# Nanobody variants against a Deinococcus DUF2171 domain-containing protein

Target, a DUF2171 domain-containing protein from Deinococcus: MSNQEMRAMEQTLGTELRAKIVEHLPIKDLDGEHVGTVDRLEGDQIRLTKTEAMEGKDHSLKLSDVRSVDDLGVYLSKRQSELHF

Starting nanobody, numbered sequentially along the chain: QVQLQESGGGLEQPGGSLRLSCATSGVSGVLLFLGWYRQAPGKQRELVATFLLRRGTKYADFVEGRFTISRDNAKNTVYLQMNGLRPEDTAVYYCHASEYSLATDETEHYWGQGTQVTVSS

Predicted complex (target, then binder):
Amino acid sequence: MSNQEMRAMEQTLGTELRAKIVEHLPIKDLDGEHVGTVDRLEGDQIRLTKTEAMEGKDHSLKLSDVRSVDDLGVYLSKRQSELHF
Amino acid sequence: QVQLQESGGGLEQPGGSLRLSCATSGVSGVLLFLGWYRQAPGKQRELVATFLLRRGTKYADFVEGRFTISRDNAKNTVYLQMNGLRPEDTAVYYCHASEYSLATDETEHYWGQGTQVTVSS
């Protein structure tokens, strides 16, 4: 795989990852506990749906706290108690 | 930062087998690629096998079904099972990771120090 082919694949995979986040996936903390549900991406933050946000507040999470994303969820690198709200 | 530590290289006879291991640590983003490259003396570094995020695995044509990439996520380790070794497989084998940052939309590449595989002629 050439360097240019590698860069193209990396951009494709990164784009697909970001698109996956906006599929209203559940968000799980480091311990697997439910935090909320993705509403949308805004810049470097994930906005949570208000009906599933902590205590009904308008919450967001930093993309830098995302450890991984799969078909089942968005997985954070921190416990819910460590998240900045 | 991602750190990669290879092990399992050595000297083998043609037709023999080796299993390479690569311990990963320090991952703070998302790995887009995780796998193995090799470099023989006087040659360019070339892909051997890699996992692709959400796209399974890719093998170089020269592998011809002889090598199998696998991983143990509980141990944060990726493996290369090498069977049917040939003298032309002699090279330094490098673990490679491509880490994507969702926060910056940037990709960083990481390489281990390499492990020597030598197949006698």

All structures and binding effects here were computed, and only experiments could confirm them.

## 1. Ala103Phe

The CDR3 mutation Ala103Phe weakened predicted binding. The binder's alanine had rested against target Ser64, whereas the variant could not be placed reliably. A bulky ring may have been hard to accommodate in this parent's binding arrangement.

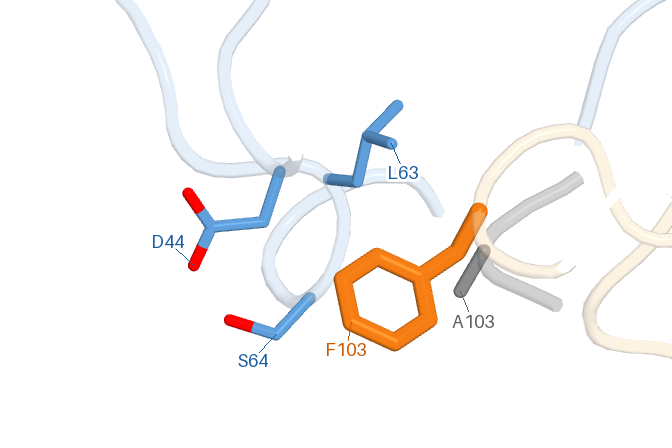
Ala103Phe near target Asp44, Leu63 and Ser64, with the old side chain gray, the new one orange and target residues blue. In every panel, a dashed line is a polar contact in that particular model; only those that persist from model to model count as bonds in the text.

## 2. Leu102Pro

Predicted binding was far weaker with Leu102Pro, also in CDR3. The leucine had filled a hydrophobic patch of target Leu17, Ile21, Leu63 and Val66, while its backbone hydrogen-bonded to target Arg18. No dependable complex emerged with proline, whose short, rigid ring could plausibly have disturbed both interactions.

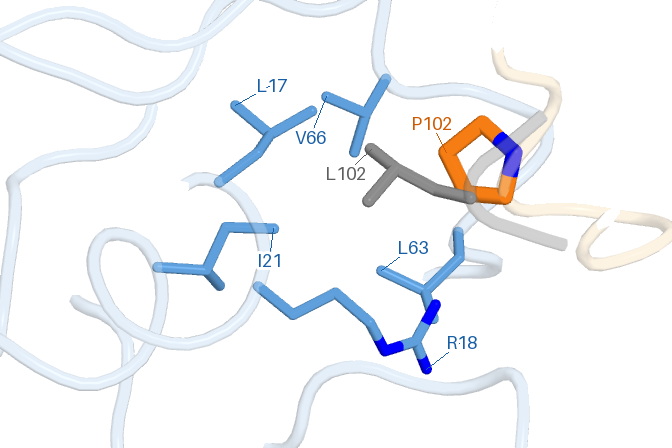
Leu102Pro overlaid on the parent's pose, near target Leu17, Arg18, Ile21, Leu63 and Val66.

## 3. Arg55Ser

In CDR2, Arg55Ser led to weaker predicted binding. The arginine had formed a salt bridge with Glu16 on a target helix. The variant's position was uncertain, but a short, neutral serine could not have replaced that charge pairing.

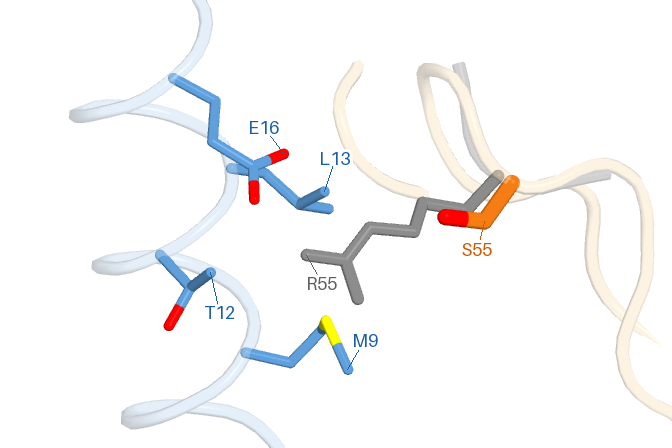
Arg55Ser overlaid on the parent's pose, near target Met9, Thr12, Leu13 and Glu16.

## 4. Leu102Ser

Leu102Ser made predicted binding much weaker, and the model did not settle on a placement. Serine was probably too small and polar to cover the target's hydrophobic patch around Leu17 and Val66.

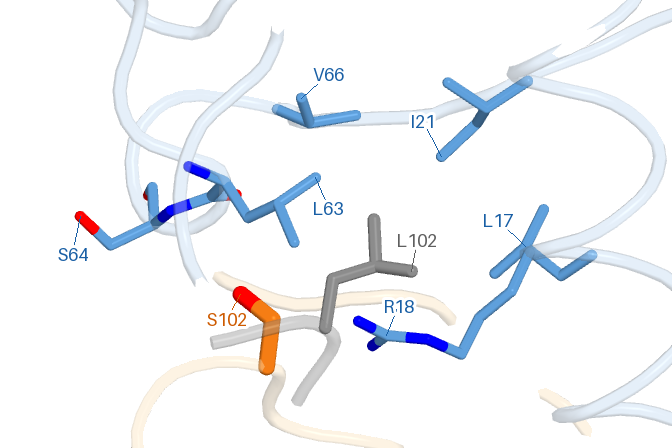
Leu102Ser overlaid on the parent's pose, near target Leu17, Arg18, Ile21, Leu63 and Val66.

## 5. Leu102Met

With Leu102Met, predicted binding was essentially unchanged. Methionine kept the contacts with target Leu17 and Ile21 and the backbone bond to Arg18, but exchanged Leu63 and Val66 for contact with Arg18. Binder Asp105 also gained a salt bridge to that arginine. Another flexible hydrophobic side chain thus seemed acceptable, although the parent was retained.

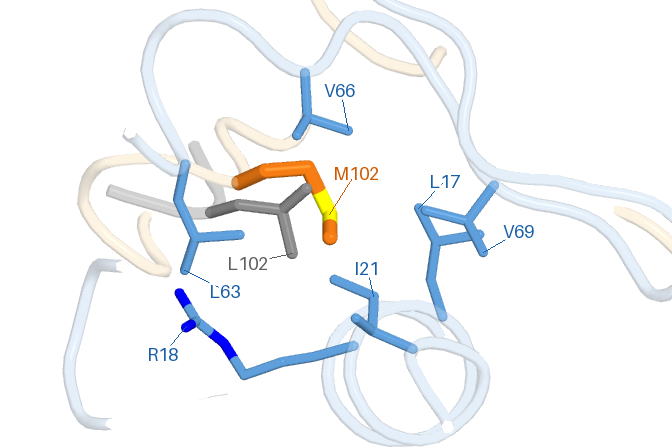
Leu102Met near target Leu17, Arg18, Ile21, Leu63, Val66 and Val69.

## 6. Leu102Asp

Introducing Leu102Asp left predicted binding far weaker. The variant had no reliable pose. Placing a carboxylate in the leucine's nonpolar surroundings would probably have cost it hydration with little compensation.

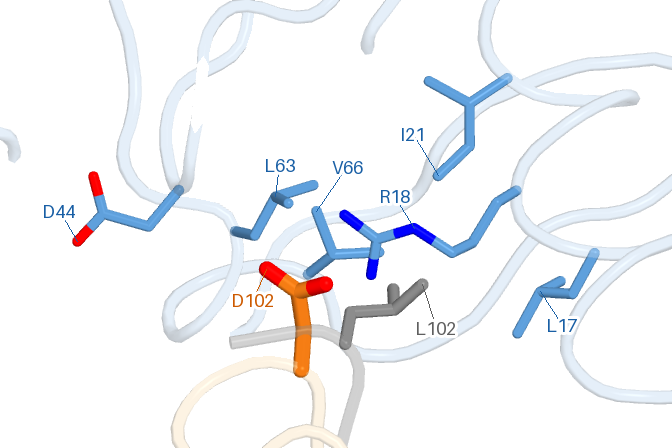
Leu102Asp overlaid on the parent's pose, near target Leu17, Arg18, Asp44, Leu63 and Val66.

## 7. Leu102Glu

Leu102Glu also greatly weakened predicted binding, again leaving the complex undefined. Glutamate is close to the tolerated methionine in length, which suggested that the difficulty lay in its charge.

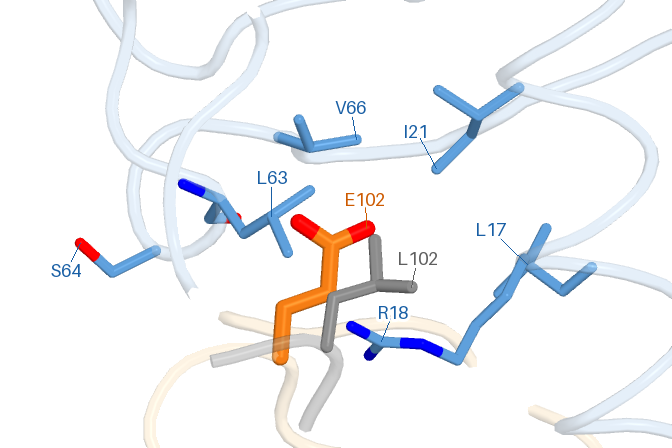
Leu102Glu overlaid on the parent's pose, near target Leu17, Arg18, Ile21, Leu63 and Val66.

## 8. Leu32Phe

The CDR1 mutation Leu32Phe strengthened predicted binding. The ring preserved leucine's contacts with target Glu10 and Leu13 and extended to Gly14. Glycine leaves a shallow opening on a helix, which a flat aromatic group may have covered well.

Elsewhere, binder Leu52 met target Met9 and binder Asp105 paired with target Arg18. Binder Phe33, Tyr37 and Leu53 lost contact with target Leu13, Met6 and Leu17, respectively. This variant became the parent.

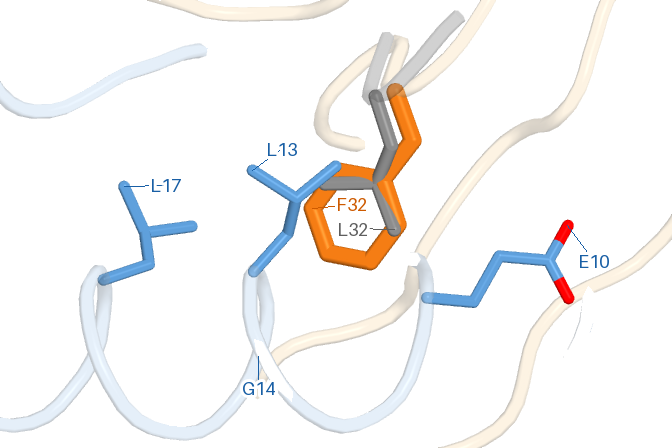
Leu32Phe near target Glu10, Leu13, Gly14 and Leu17.

## 9. Leu53Trp, Arg54Asn and Leu102Val

Together, Leu53Trp, Arg54Asn and Leu102Val gave stronger predicted binding. In CDR2, Leu53 had touched only target Leu13; tryptophan also reached Leu17 and Val69 and hydrogen-bonded to the Val66 backbone. Arg54 had lain beside the similarly charged target Lys20. Asparagine removed that likely repulsion, kept a hydrogen bond to the target's Val69 backbone, formed another with Glu16 and touched Ser68.

In CDR3, Val102 traded target Leu17 and Val66 for Leu63, and its backbone bonded to Asp44 as well as Arg18. Binder Ala103 left target Ser64. The gain could not be assigned to any single mutation, and all three were carried forward.

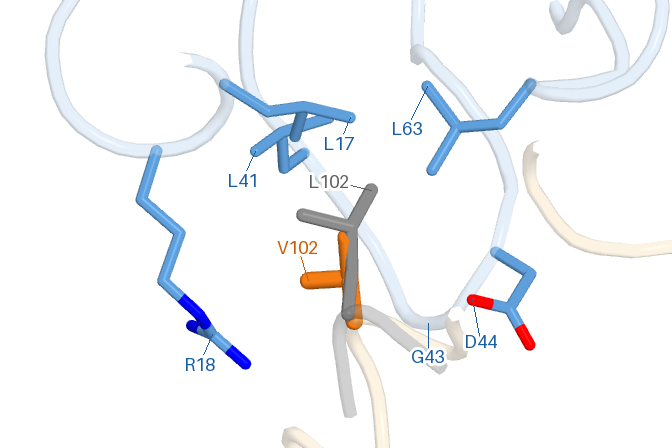
Leu102Val, with the old binder overlaid on the new pose, near target Leu17, Arg18, Leu41, Gly43, Asp44 and Leu63.

## 10. Val102Ile

Predicted binding became weaker with Val102Ile. Isoleucine added contacts with target Leu17 and Val66, but the backbone bond to Asp44 disappeared, as did the bond from binder Trp53 to target Val66. In this parent, the extra carbon may have prevented the loop from seating as closely.

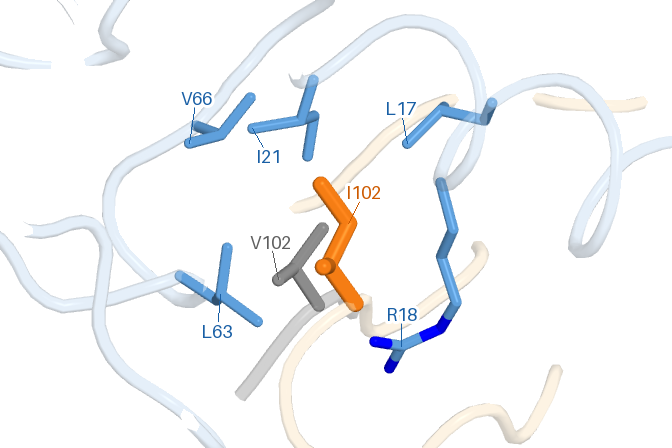
Val102Ile, with the old binder overlaid on the new pose, near target Leu17, Arg18, Ile21, Leu63 and Val66.

## 11. Gly29Pro, Val30Ala and Phe33Tyr

Combining Gly29Pro, Val30Ala and Phe33Tyr in CDR1 produced far weaker predicted binding. Gly29 had made a backbone hydrogen bond with target Ser64, Val30 had touched target Leu17 and Leu63, and Phe33 had lain against target Met1, Met6, Met9 and Glu10. The variant could not be positioned with confidence. A stiffer backbone, lost hydrophobic bulk or a hydroxyl among the methionines could each have contributed.

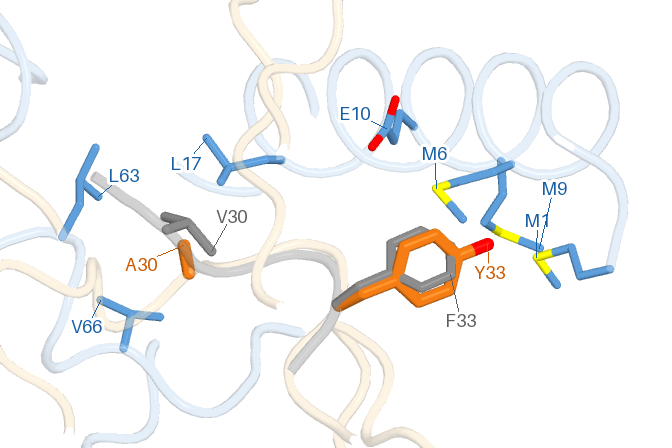
Phe33Tyr and Val30Ala overlaid on the parent's pose, near target Met1, Met6, Met9, Glu10, Leu17 and Leu63.

## 12. Phe33Val

On its own, Phe33Val weakened predicted binding. Valine only grazed target Met6, Met9 and Glu10 and no longer reached Met1. The binder shifted, and its Trp53 lost target Val66 and Val69. The methionine-rich surface appeared to need a larger hydrophobic partner than valine.

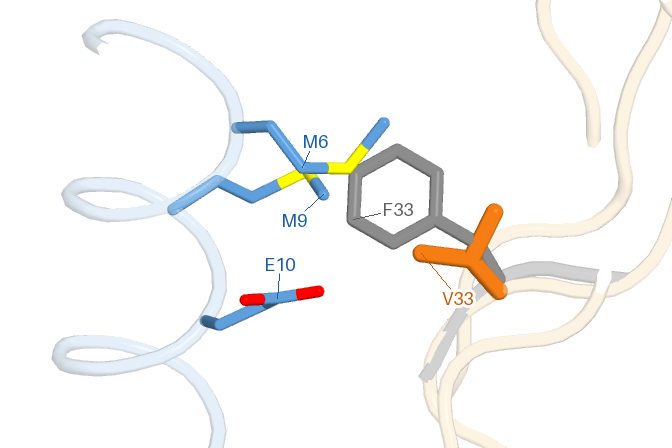
Phe33Val, with the old binder overlaid on the new pose, near target Met6, Met9 and Glu10.

## 13. Leu52Glu

Weaker predicted binding followed the CDR2 mutation Leu52Glu. Leucine had leaned on target Met9, whereas glutamate merely brushed Met1. The pose moved, again separating binder Trp53 from target Val66 and Val69. A charged group was probably a poor match for this nonpolar surface.

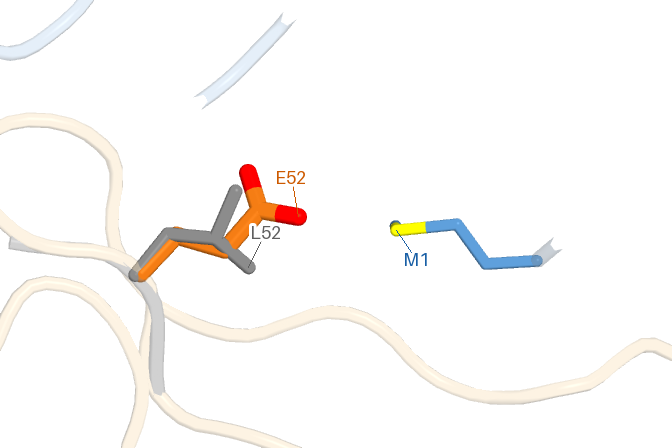
Leu52Glu, with the old binder overlaid on the new pose, near target Met1.

## 14. Ser101Arg

Ser101Arg, in CDR3, made predicted binding weaker. Serine had hydrogen-bonded to target Asp44. Although arginine could in principle have paired with that acid, it found no lasting partner and the binder shifted. Its length may have been unsuited to so close an approach.

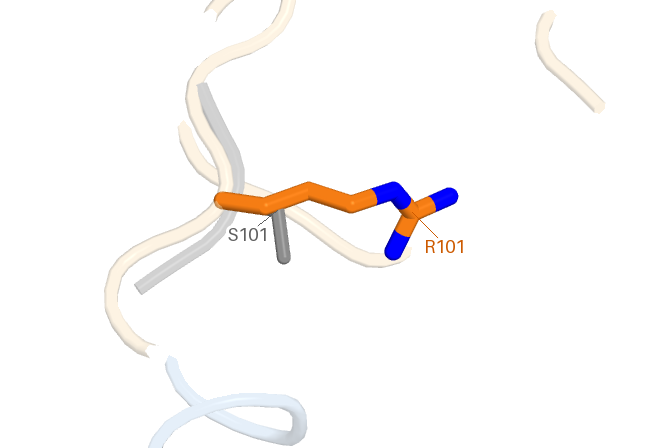
Ser101Arg, with the old binder overlaid on the new pose and no target residue close enough to draw.

## 15. Trp53Leu

The reversion Trp53Leu left predicted binding about the same. Leucine made only glancing contact with target Leu13, Leu17, Arg67 and Ser68, and the bond to the Val66 backbone was gone. Binder Asn54 also lost its bond to target Glu16. The contacts did not explain this tolerance, but the result suggested that tryptophan was not essential to the earlier gain. The parent kept Trp53.

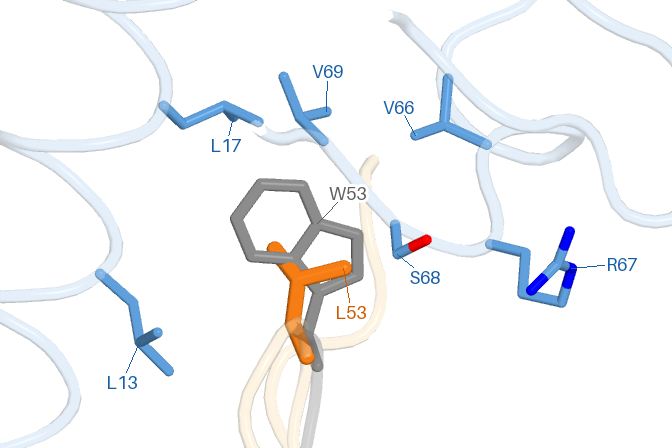
Trp53Leu near target Leu13, Leu17, Val66, Arg67, Ser68 and Val69.

## 16. Ala103Phe

Tested in the current parent, Ala103Phe gave stronger predicted binding. The alanine now lay against target Gly43 instead of Ser64, and phenylalanine extended that contact to Asp44, while binder Val102 lost target Leu63. The exposed loop around the glycine probably offered the ring a surface that had been out of reach in variant 1. The same mutation thus had opposite effects in different backgrounds, and this time it was carried forward.

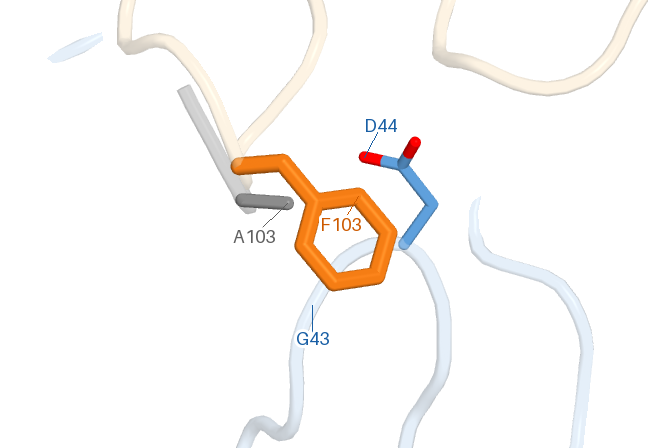
Ala103Phe near target Gly43 and Asp44.

## 17. Val30Ile, Phe32Leu and Thr107Pro

Predicted binding was much weaker for the combination of Val30Ile, Phe32Leu and Thr107Pro. In the parent, Val30 had touched target Leu17 and Leu63, Phe32 had spanned the target helix from Glu10 to Leu17, and Thr107 in CDR3 had hydrogen-bonded to target Glu10. No trustworthy pose was obtained. Losing the ring and the threonine hydroxyl may have loosened the hold on this helix, but the individual effects were not separated.

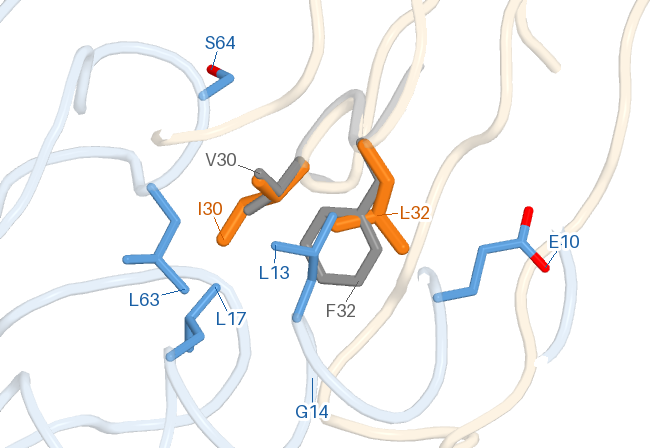
Phe32Leu and Val30Ile overlaid on the parent's pose, near target Glu10, Leu13, Gly14, Leu17, Leu63 and Ser64.

## 18. Phe32Leu, Phe33Thr and Ser101Lys

A variant carrying Phe32Leu, Phe33Thr and Ser101Lys showed far weaker predicted binding. Leu32 no longer reached target Leu17. Thr33 hydrogen-bonded to target Glu10 but gave up Met1, Met6 and Met9, and Lys101 did not replace serine's bond to target Asp44. Each loss agreed with an earlier single-mutation comparison at that position, although their shares here remained unknown.

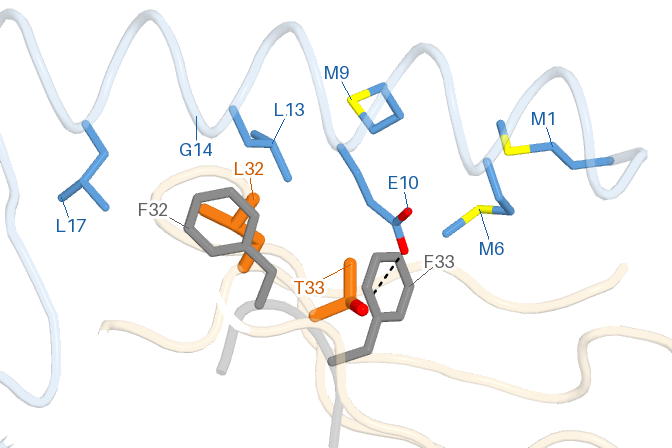
Phe32Leu and Phe33Thr near target Met1, Met6, Met9, Glu10, Leu13, Gly14 and Leu17.

## 19. Glu99Leu, Ser101Gly and Thr104Asp

The CDR3 mutations Glu99Leu, Ser101Gly and Thr104Asp together had little effect on predicted binding. Position 99 made no persistent target contact before or after. Gly101 exchanged serine's bond to target Asp44 for a backbone bond to Ser64, and Asp104 brought a negative charge near Asp44, where threonine had made no stable contact. The pose shifted, and gains and losses may have cancelled. The parent was retained.

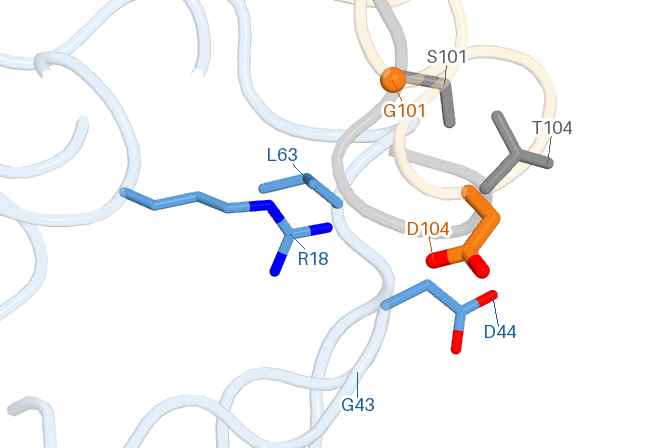
Ser101Gly and Thr104Asp, with the old binder overlaid on the new pose, near target Arg18, Gly43, Asp44 and Leu63.

## Final design and the target's preferences

The best design was variant 16, carrying Leu32Phe, Leu53Trp, Arg54Asn, Leu102Val and Ala103Phe. Its predicted binding was far stronger than that of the starting nanobody, with moderate confidence in the modelled interface.

Final sequence: QVQLQESGGGLEQPGGSLRLSCATSGVSGVLFFLGWYRQAPGKQRELVATFLWNRGTKYADFVEGRFTISRDNAKNTVYLQMNGLRPEDTAVYYCHASEYSVFTDETEHYWGQGTQVTVSS

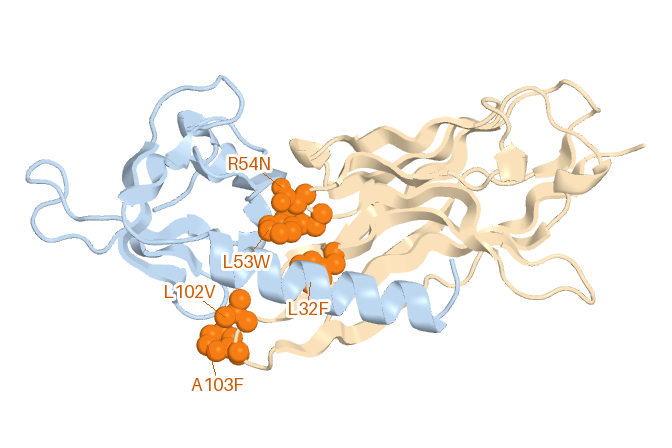
The final complex, with the target pale blue, the binder pale orange and side chains that differ from the start as orange spheres.

The predictions favored hydrophobic cover for the target's N-terminal helical surface. Binder Phe32 lay over target Leu13, Gly14 and Leu17, supported by Val30 and Tyr100, while Phe33 and Leu52 met the target's methionines. Position 53 accepted tryptophan or leucine. In CDR3, position 102 suited a nonproline hydrophobic residue, with valine preferred to isoleucine in the later background. Phenylalanine at 103 helped once that position faced target Gly43.

Polar partners surrounded this core. Binder Asn54 and Arg55 engaged target Glu16, Tyr100 and Asp105 engaged target Arg18, and Ser98, Thr107 and His109 bonded to target Glu10, although of these only Arg55 was tested alone. Position 101 appeared to suit a small residue.

The predictions argued against proline, serine or an acid at binder position 102, smaller side chains at 32 and 33, glutamate at 52, a long basic residue at 101, and removal of the arginine at 55.